User: The target is a universal stress protein from an unclassified Colwellia, and the starting design is a 63-residue minibinder.

Target: MDKPMYIVGIDGSEWAKRALERAILLAEKTGAKVKLVQVINPILSEPFVVDGGIVPMIKNEDEKKIALNMLSFLRDQYKQSNVHLDSEVLRGDPAEILHDKTKTEHANMLFVGRRGRSPLSEIIVGSVSNKLAHSIGIPIVLVP

Starting binder: DSELLRLLRELMEIQEEKNDEPLIVITPKAIYLVTPDGEVIIEVFDKDGRVVKRIVKRLEANQ

The predicted pose of the binder on its target:
Amino acid sequence: MDKPMYIVGIDGSEWAKRALERAILLAEKTGAKVKLVQVINPILSEPFVVDGGIVPMIKNEDEKKIALNMLSFLRDQYKQSNVHLDSEVLRGDPAEILHDKTKTEHANMLFVGRRGRSPLSEIIVGSVSNKLAHSIGIPIVLVP
Amino acid sequence: DSELLRLLRELMEIQEEKNDEPLIVITPKAIYLVTPDGEVIIEVFDKDGRVVKRIVKRLEANQ
């Protein structure tokens, strides 16, 4: 009933991989469940206009397949761990999606890479950090 | 907050020797910067989100 839940933001970076490692190792000590959440940012996926047409960057179906393959790869690295692992691919603004997911899953901690493609890692300095912390309401761990 | 400090101690013990960047933990009340050598810098927020106090502590190893 009362197992903690850790959410890990996944973006394909080495920082996110280390964030997952830290979350798993802590979960082994605390009994927490871990959920990997990869957010596909539609801004990176939106077609952009060049002279004479619209050029899509990557089709939505291919993005989801790539994301699912990455999550499968990461989960396989921890198949020997007794920590309960779930994963999910979502589409949207990473900060908004992770915020909403922490609320709906009743997460106790959010783990993200200190750097990477996530807006969280880019804006975690100064007054922006405070607004994010108040909005989310749980500890946010930025793993180097 | 003793529960958070305990969790920070556990996270510190899981460190790579090549990475000298601090682990950063952000909460509504403070930012915690945990160095690889066990020092914690705590920057406490006021109601407007400004850092108004800085506290330095050393995490004790639990082994």

How does the design sit?

Expert: Its first helix lays L7, E10, L11 and I14 against a target helix bearing R22, L25, L26 and K29. In the following loop, binder E21 forms salt bridges with target R114 and R115. The binder's first strand then pairs with the target's, I24 and I26 making backbone hydrogen bonds to target L142 and I140. All structures and outcomes here are model predictions, so experiments might show something different.

User: What do the binder mutations I14V, E21D, L23R and F45N do?

Expert: This candidate ranks far lower than the start. It has no reliable pose, so any explanation is inference. L23 rests on target V141, V143 and P144, and arginine would bring a charge into that nonpolar patch. The shorter D21 may also struggle to reach the target's arginines.

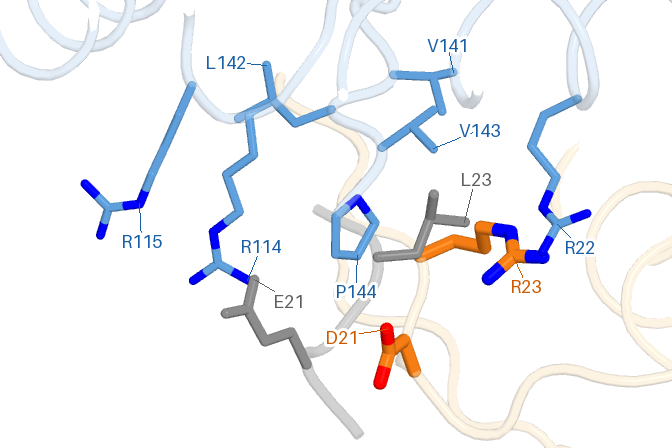
L23R and E21D near target R114, R115, V141 and V143, with old side chains gray, new ones orange and target residues blue. Dashes in these pictures mark polar contacts in a single prediction; the text goes by what most predictions agree on, which may be fewer bonds.

User: How about E21M, P22Q and I26Q?

Expert: Predicted affinity falls. Methionine cannot form the salt bridges of E21. Both glutamines keep their backbone hydrogen bonds, but position 22 stops packing against target R114, and position 26 against target S129. Backbone pairing alone seems insufficient to make up for lost side-chain contacts.

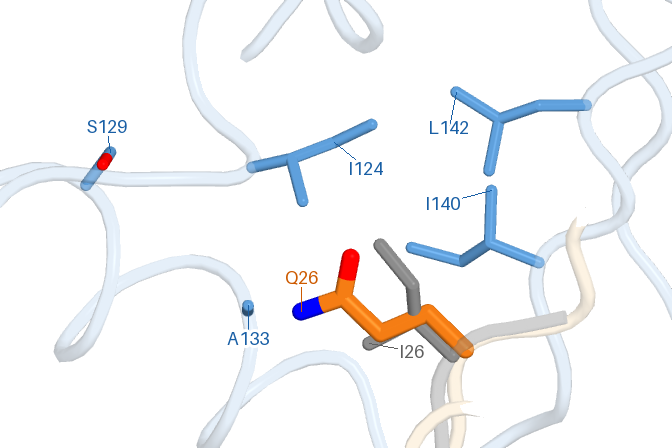
I26Q beside target S129, A133, I140 and L142.

User: And L7I, L11A, E16L and I24D?

Expert: They are predicted to be strongly deleterious, and the binder cannot be placed with confidence. I24 normally lies against target R114 and L142, and aspartate probably suits the leucine poorly. L11A also removes most of a side chain that covers target L26.

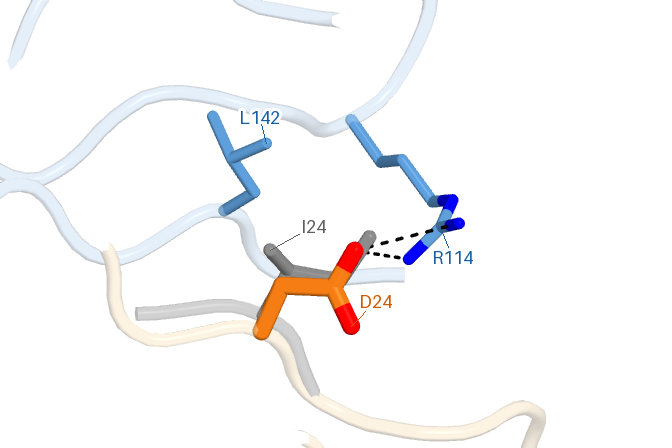
I24D with target R114 and L142.

User: What happens with L7N and M12Q?

Expert: The pair is predicted to be neutral, so the start remains the parent sequence, the one new candidates are built on. N7 still meets target L26, and position 12 has no lasting contact either way. Elsewhere, gains such as binder L4 against target P139 may offset losses such as binder P22's hydrogen bond to target R114.

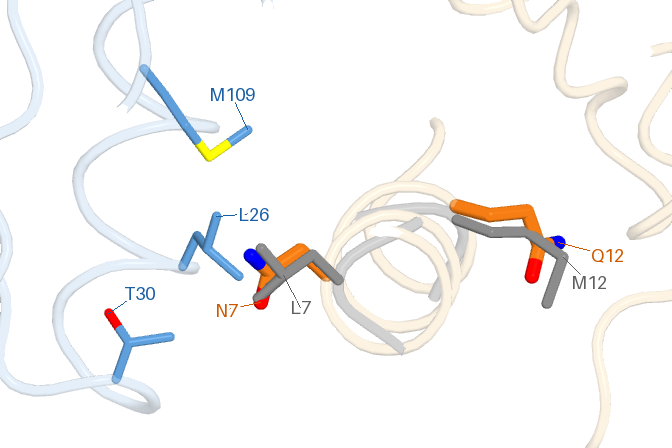
L7N and M12Q, shown with target L26, T30 and M109.

User: What about I14H, E21K and R50E?

Expert: This candidate comes out behind in the prediction. H14 retains the contact with target L25 but loses R22. K21 gives up the salt bridges to target R114 and R115, whose charge it now shares. Position 50 stays off the interface, making the other two mutations likelier causes.

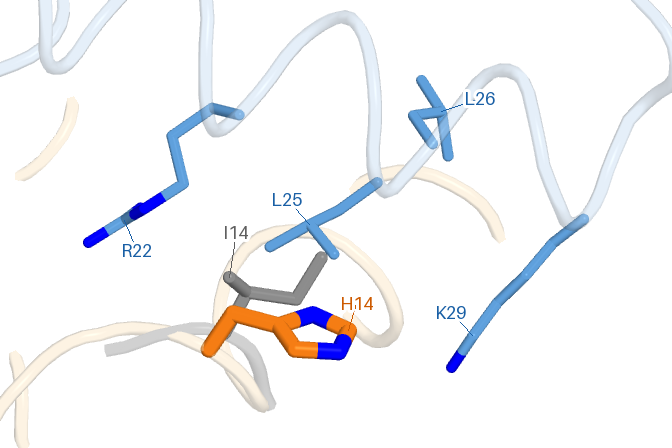
I14H facing target R22, L25, L26 and K29.

User: How do Q15E, N19Y and E21Q fare?

Expert: They give a poorer predicted binder. E15 gains a salt bridge to target R22, but neutral Q21 loses those to R114 and R115. Y19 trades a hydrogen bond with the backbone of target P144 for contact with target R18. The loop's losses apparently outweigh the new charge pair.

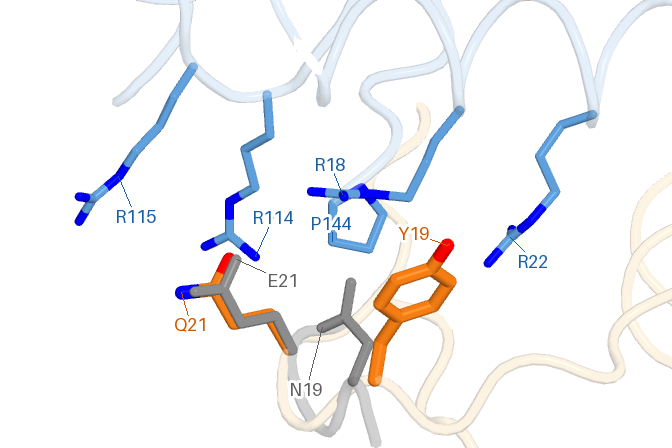
E21Q and N19Y among target R18, R114, R115 and P144.

User: And E21Q with L23F and F45Y?

Expert: That ranks lower. F23 keeps leucine's partners and adds target R22, while Y45 stays against target N130. Binder L11 shifts from target L26 to V141. The salt bridges from position 21 are again missing, a plausible cause, though the bulk of F23 could also matter.

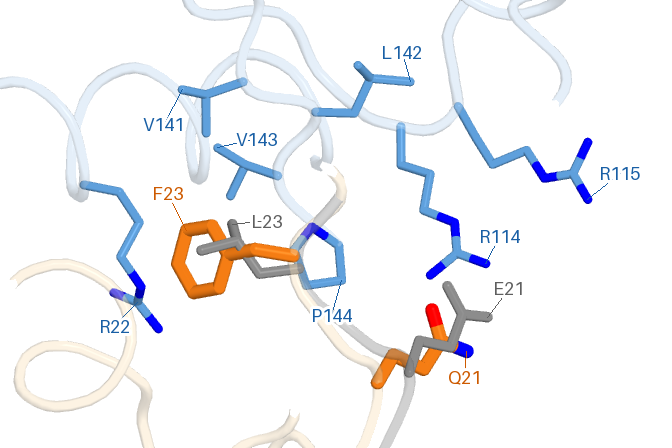
L23F and E21Q near target R22, R114, V141 and P144.

User: What follows from L11V, E21M, P28D and R50Y?

Expert: Predicted affinity falls sharply. The shorter V11 hardly reaches target L26, and M21 forms no salt bridges. D28 leaves proline's partners, target A133 and G137, for H134, while Y50 makes no regular contact. With the helix and both ends of the strand disturbed, the cost may be shared.

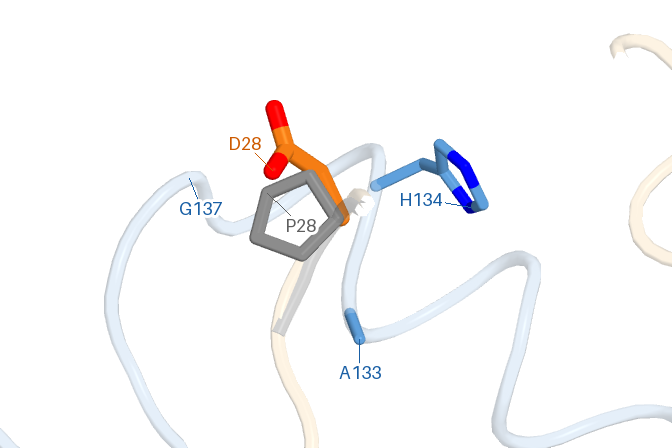
P28D beside target A133, H134 and G137.

User: How about E10N, P22A and L23K?

Expert: The candidate ranks far lower, with no dependable pose. Like arginine earlier, K23 would put a charge beside target V141 and V143. N10 also removes the charge that pairs with target K29, and A22 may loosen the loop by target R114.

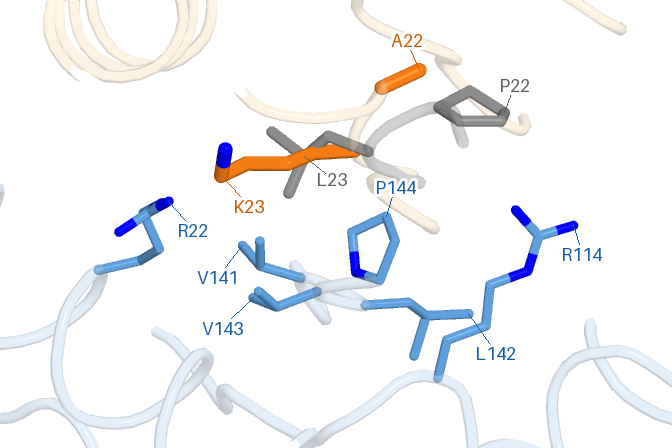
L23K and P22A with target R114, V141, V143 and P144.

User: What do L7N, E10L, Q15G and I31K do?

Expert: Together they are predicted to be beneficial, and this becomes the parent sequence. L10 gives up the salt bridge to target K29 but still lies against it and L26. Leucine plausibly suits that surface, since much of a lysine side chain is hydrocarbon. N7 stays on target L26, and binder L4 and L11 gain target P139 and V141, respectively. G15 and K31 only graze the target, though no mutation can be credited alone.

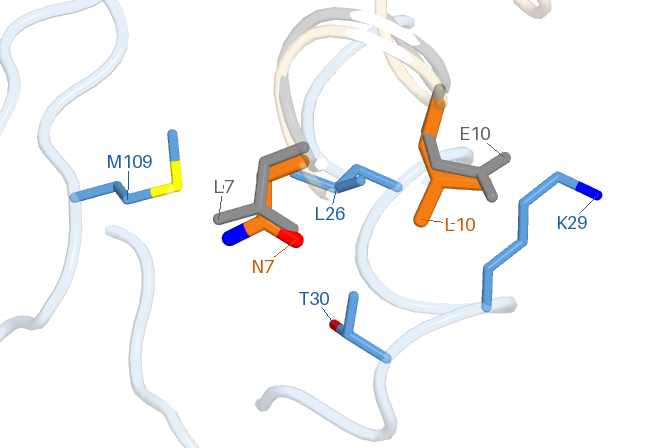
E10L and L7N facing target L26, K29, T30 and M109.

User: From there, what about N7F, G15A, E16I and F45L?

Expert: Predicted affinity is about unchanged, and the parent sequence stays. F7 moves from target L26 to T30 and M109, and I16 removes a negative charge near the target's own E21. A15 and L45 make little or no contact. Losses elsewhere, including binder L4 against target P139, may cancel any gain.

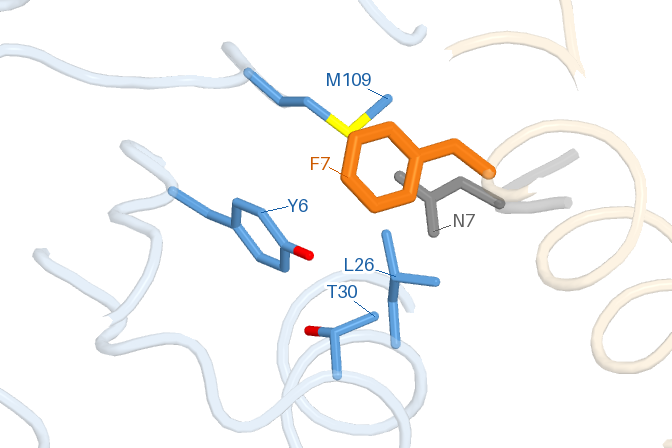
N7F among target Y6, L26, T30 and M109.

User: And L23V with T35Y?

Expert: This pair comes out ahead in the prediction, and both mutations carry forward. The contacts do not explain why. L23 sits against target V141 and V143, whereas V23 only brushes that area, and position 35 has no lasting contact before or after. Valine's preference for strands might help.

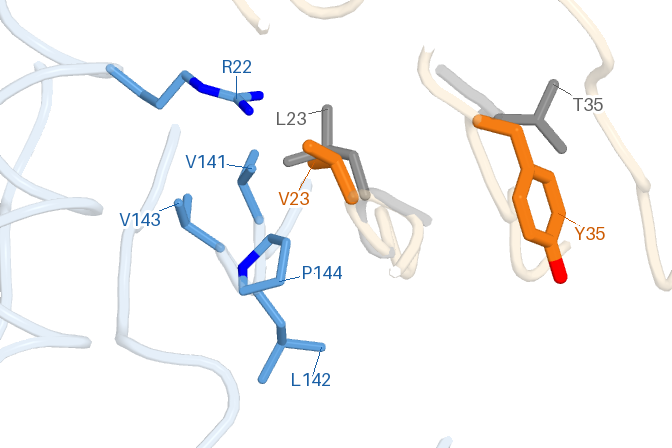
L23V and T35Y, shown with target R22, V141, V143 and P144.

User: What happens with M12Q, K18L and K53R?

Expert: Predicted affinity rises, making this the parent sequence. Where K18 has no stable partner, L18 settles against target L25, plausibly extending the helix's nonpolar face. Binder D20 also gains a salt bridge to target R22. Positions 12 and 53 remain off the interface, although indirect contributions are possible.

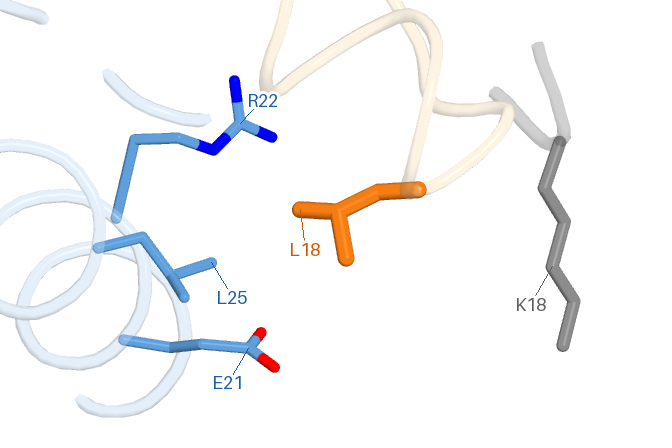
K18L near target E21, R22 and L25, with the old binder laid onto the new pose.

User: How do L4I, E21T and K31L fare?

Expert: They rank lower. I4 sits more fully on target P139, and L31 skims target V125. T21 leaves target P144 to hydrogen-bond with target R18 and R22, while binder L11 and I14 lose their packing against R22. That loss may be the cost. Binder E21 already lacks its salt bridges in this parent sequence, so they cannot explain this result.

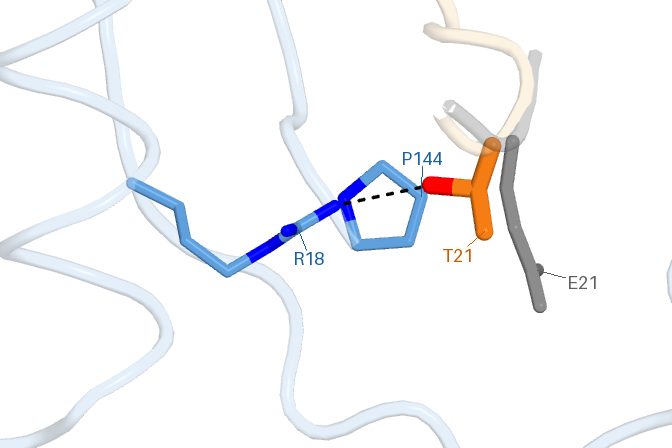
E21T with target R18 and P144.

User: What about L10Q and V23P?

Expert: The result is a much poorer predicted binder. Q10 still meets target L26 and K29, and P23 lies against target V141 and V143, so their own contacts reveal little. However, binder L11 and I14 again lose target R22. Proline may distort the strand, and glutamine makes the helix face more polar.

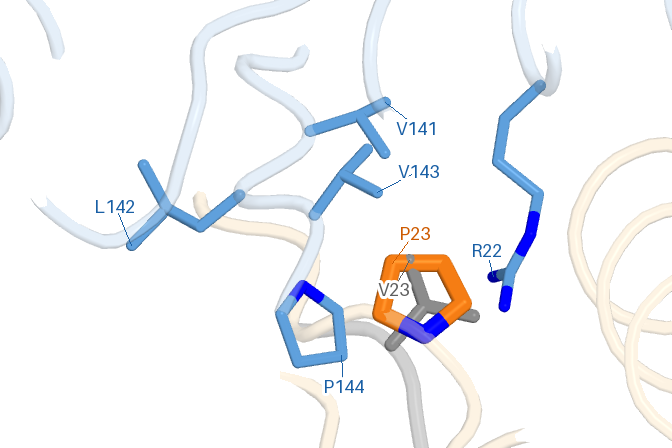
V23P beside target R22, V141, V143 and P144.

User: And S2E with E16H?

Expert: These are predicted to be neutral and are not kept. Neither position engages the target consistently before or after, which fits the lack of change.

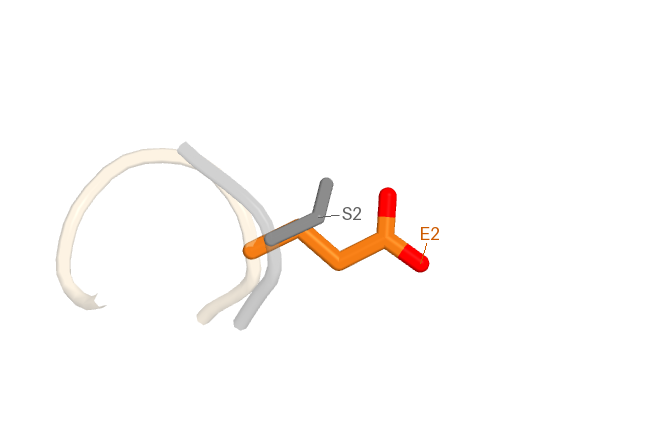
S2E, with no target residue close enough to be drawn.

User: What do N7Q, V23L, V25N and E43L do?

Expert: This candidate comes out far behind in the prediction, with no trustworthy pose. V25N is a reasonable suspect, because it puts a polar side chain, less suited to strands, where valine covers target V141. L23 is compatible with a pose in earlier designs, N7 touches the target only lightly, and E43 has no regular partner on it.

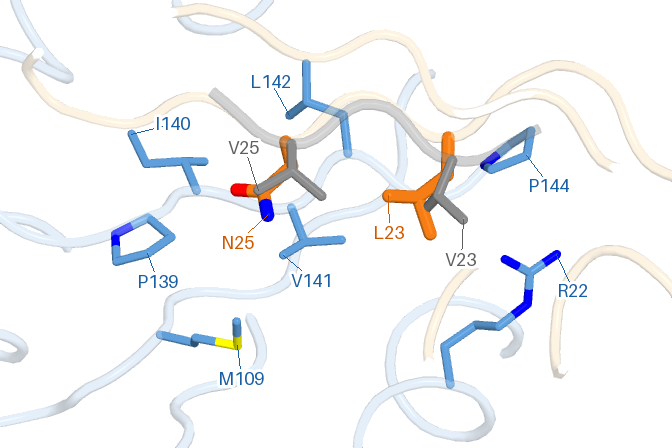
V23L and V25N near target M109, P139, V141 and L142.

User: Which design is best overall?

Expert: The one produced by adding M12Q, K18L and K53R, which also carries L7N, E10L, Q15G, L23V, I31K and T35Y. It ranks far higher than the start, and its interface is predicted with confidence.

Final binder: DSELLRNLRLLQEIGEELNDEPVIVITPKAKYLVYPDGEVIIEVFDKDGRVVRRIVKRLEANQ

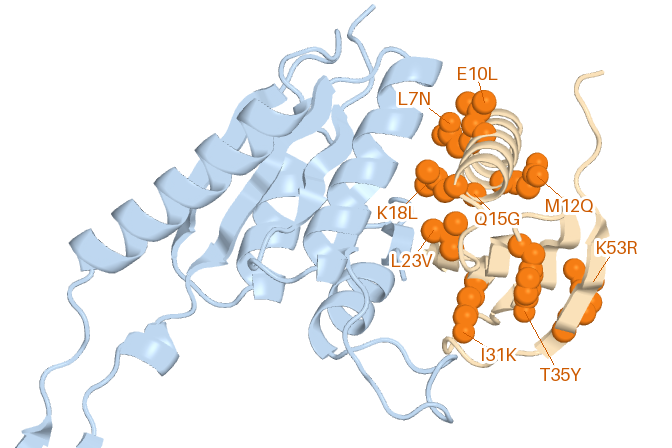
The final complex, with the target pale blue, the binder pale orange and side chains that differ from the start as orange spheres.

User: What does this target want from a binder?

Expert: The predictions favor a nonpolar helix face alongside a paired strand. On the helix, binder L10, L11, I14 and L18 cover target R22, L25, L26 and K29, with L11 also reaching V141. Sizeable aliphatic side chains appear to suit these positions. In the loop, acidic D20 pairs with target R22, and binder E21 rests on target P144. Every candidate replacing that glutamate ranks lower, though always with other mutations present.

On the strand, the predictions favor backbone hydrogen bonds from binder I24 and I26 to target L142 and I140, with nonpolar, beta-branched residues from 23 through 26. Binder V25 covers target V141, while T27 and P28 continue the contact over target P139 and G137.

They disfavor candidates with a positive charge or proline at binder position 23, polar or charged replacements at 24 through 26 or at 28, or smaller side chains at 11 and 14. Because the mutations come in groups, each of these preferences remains an inference.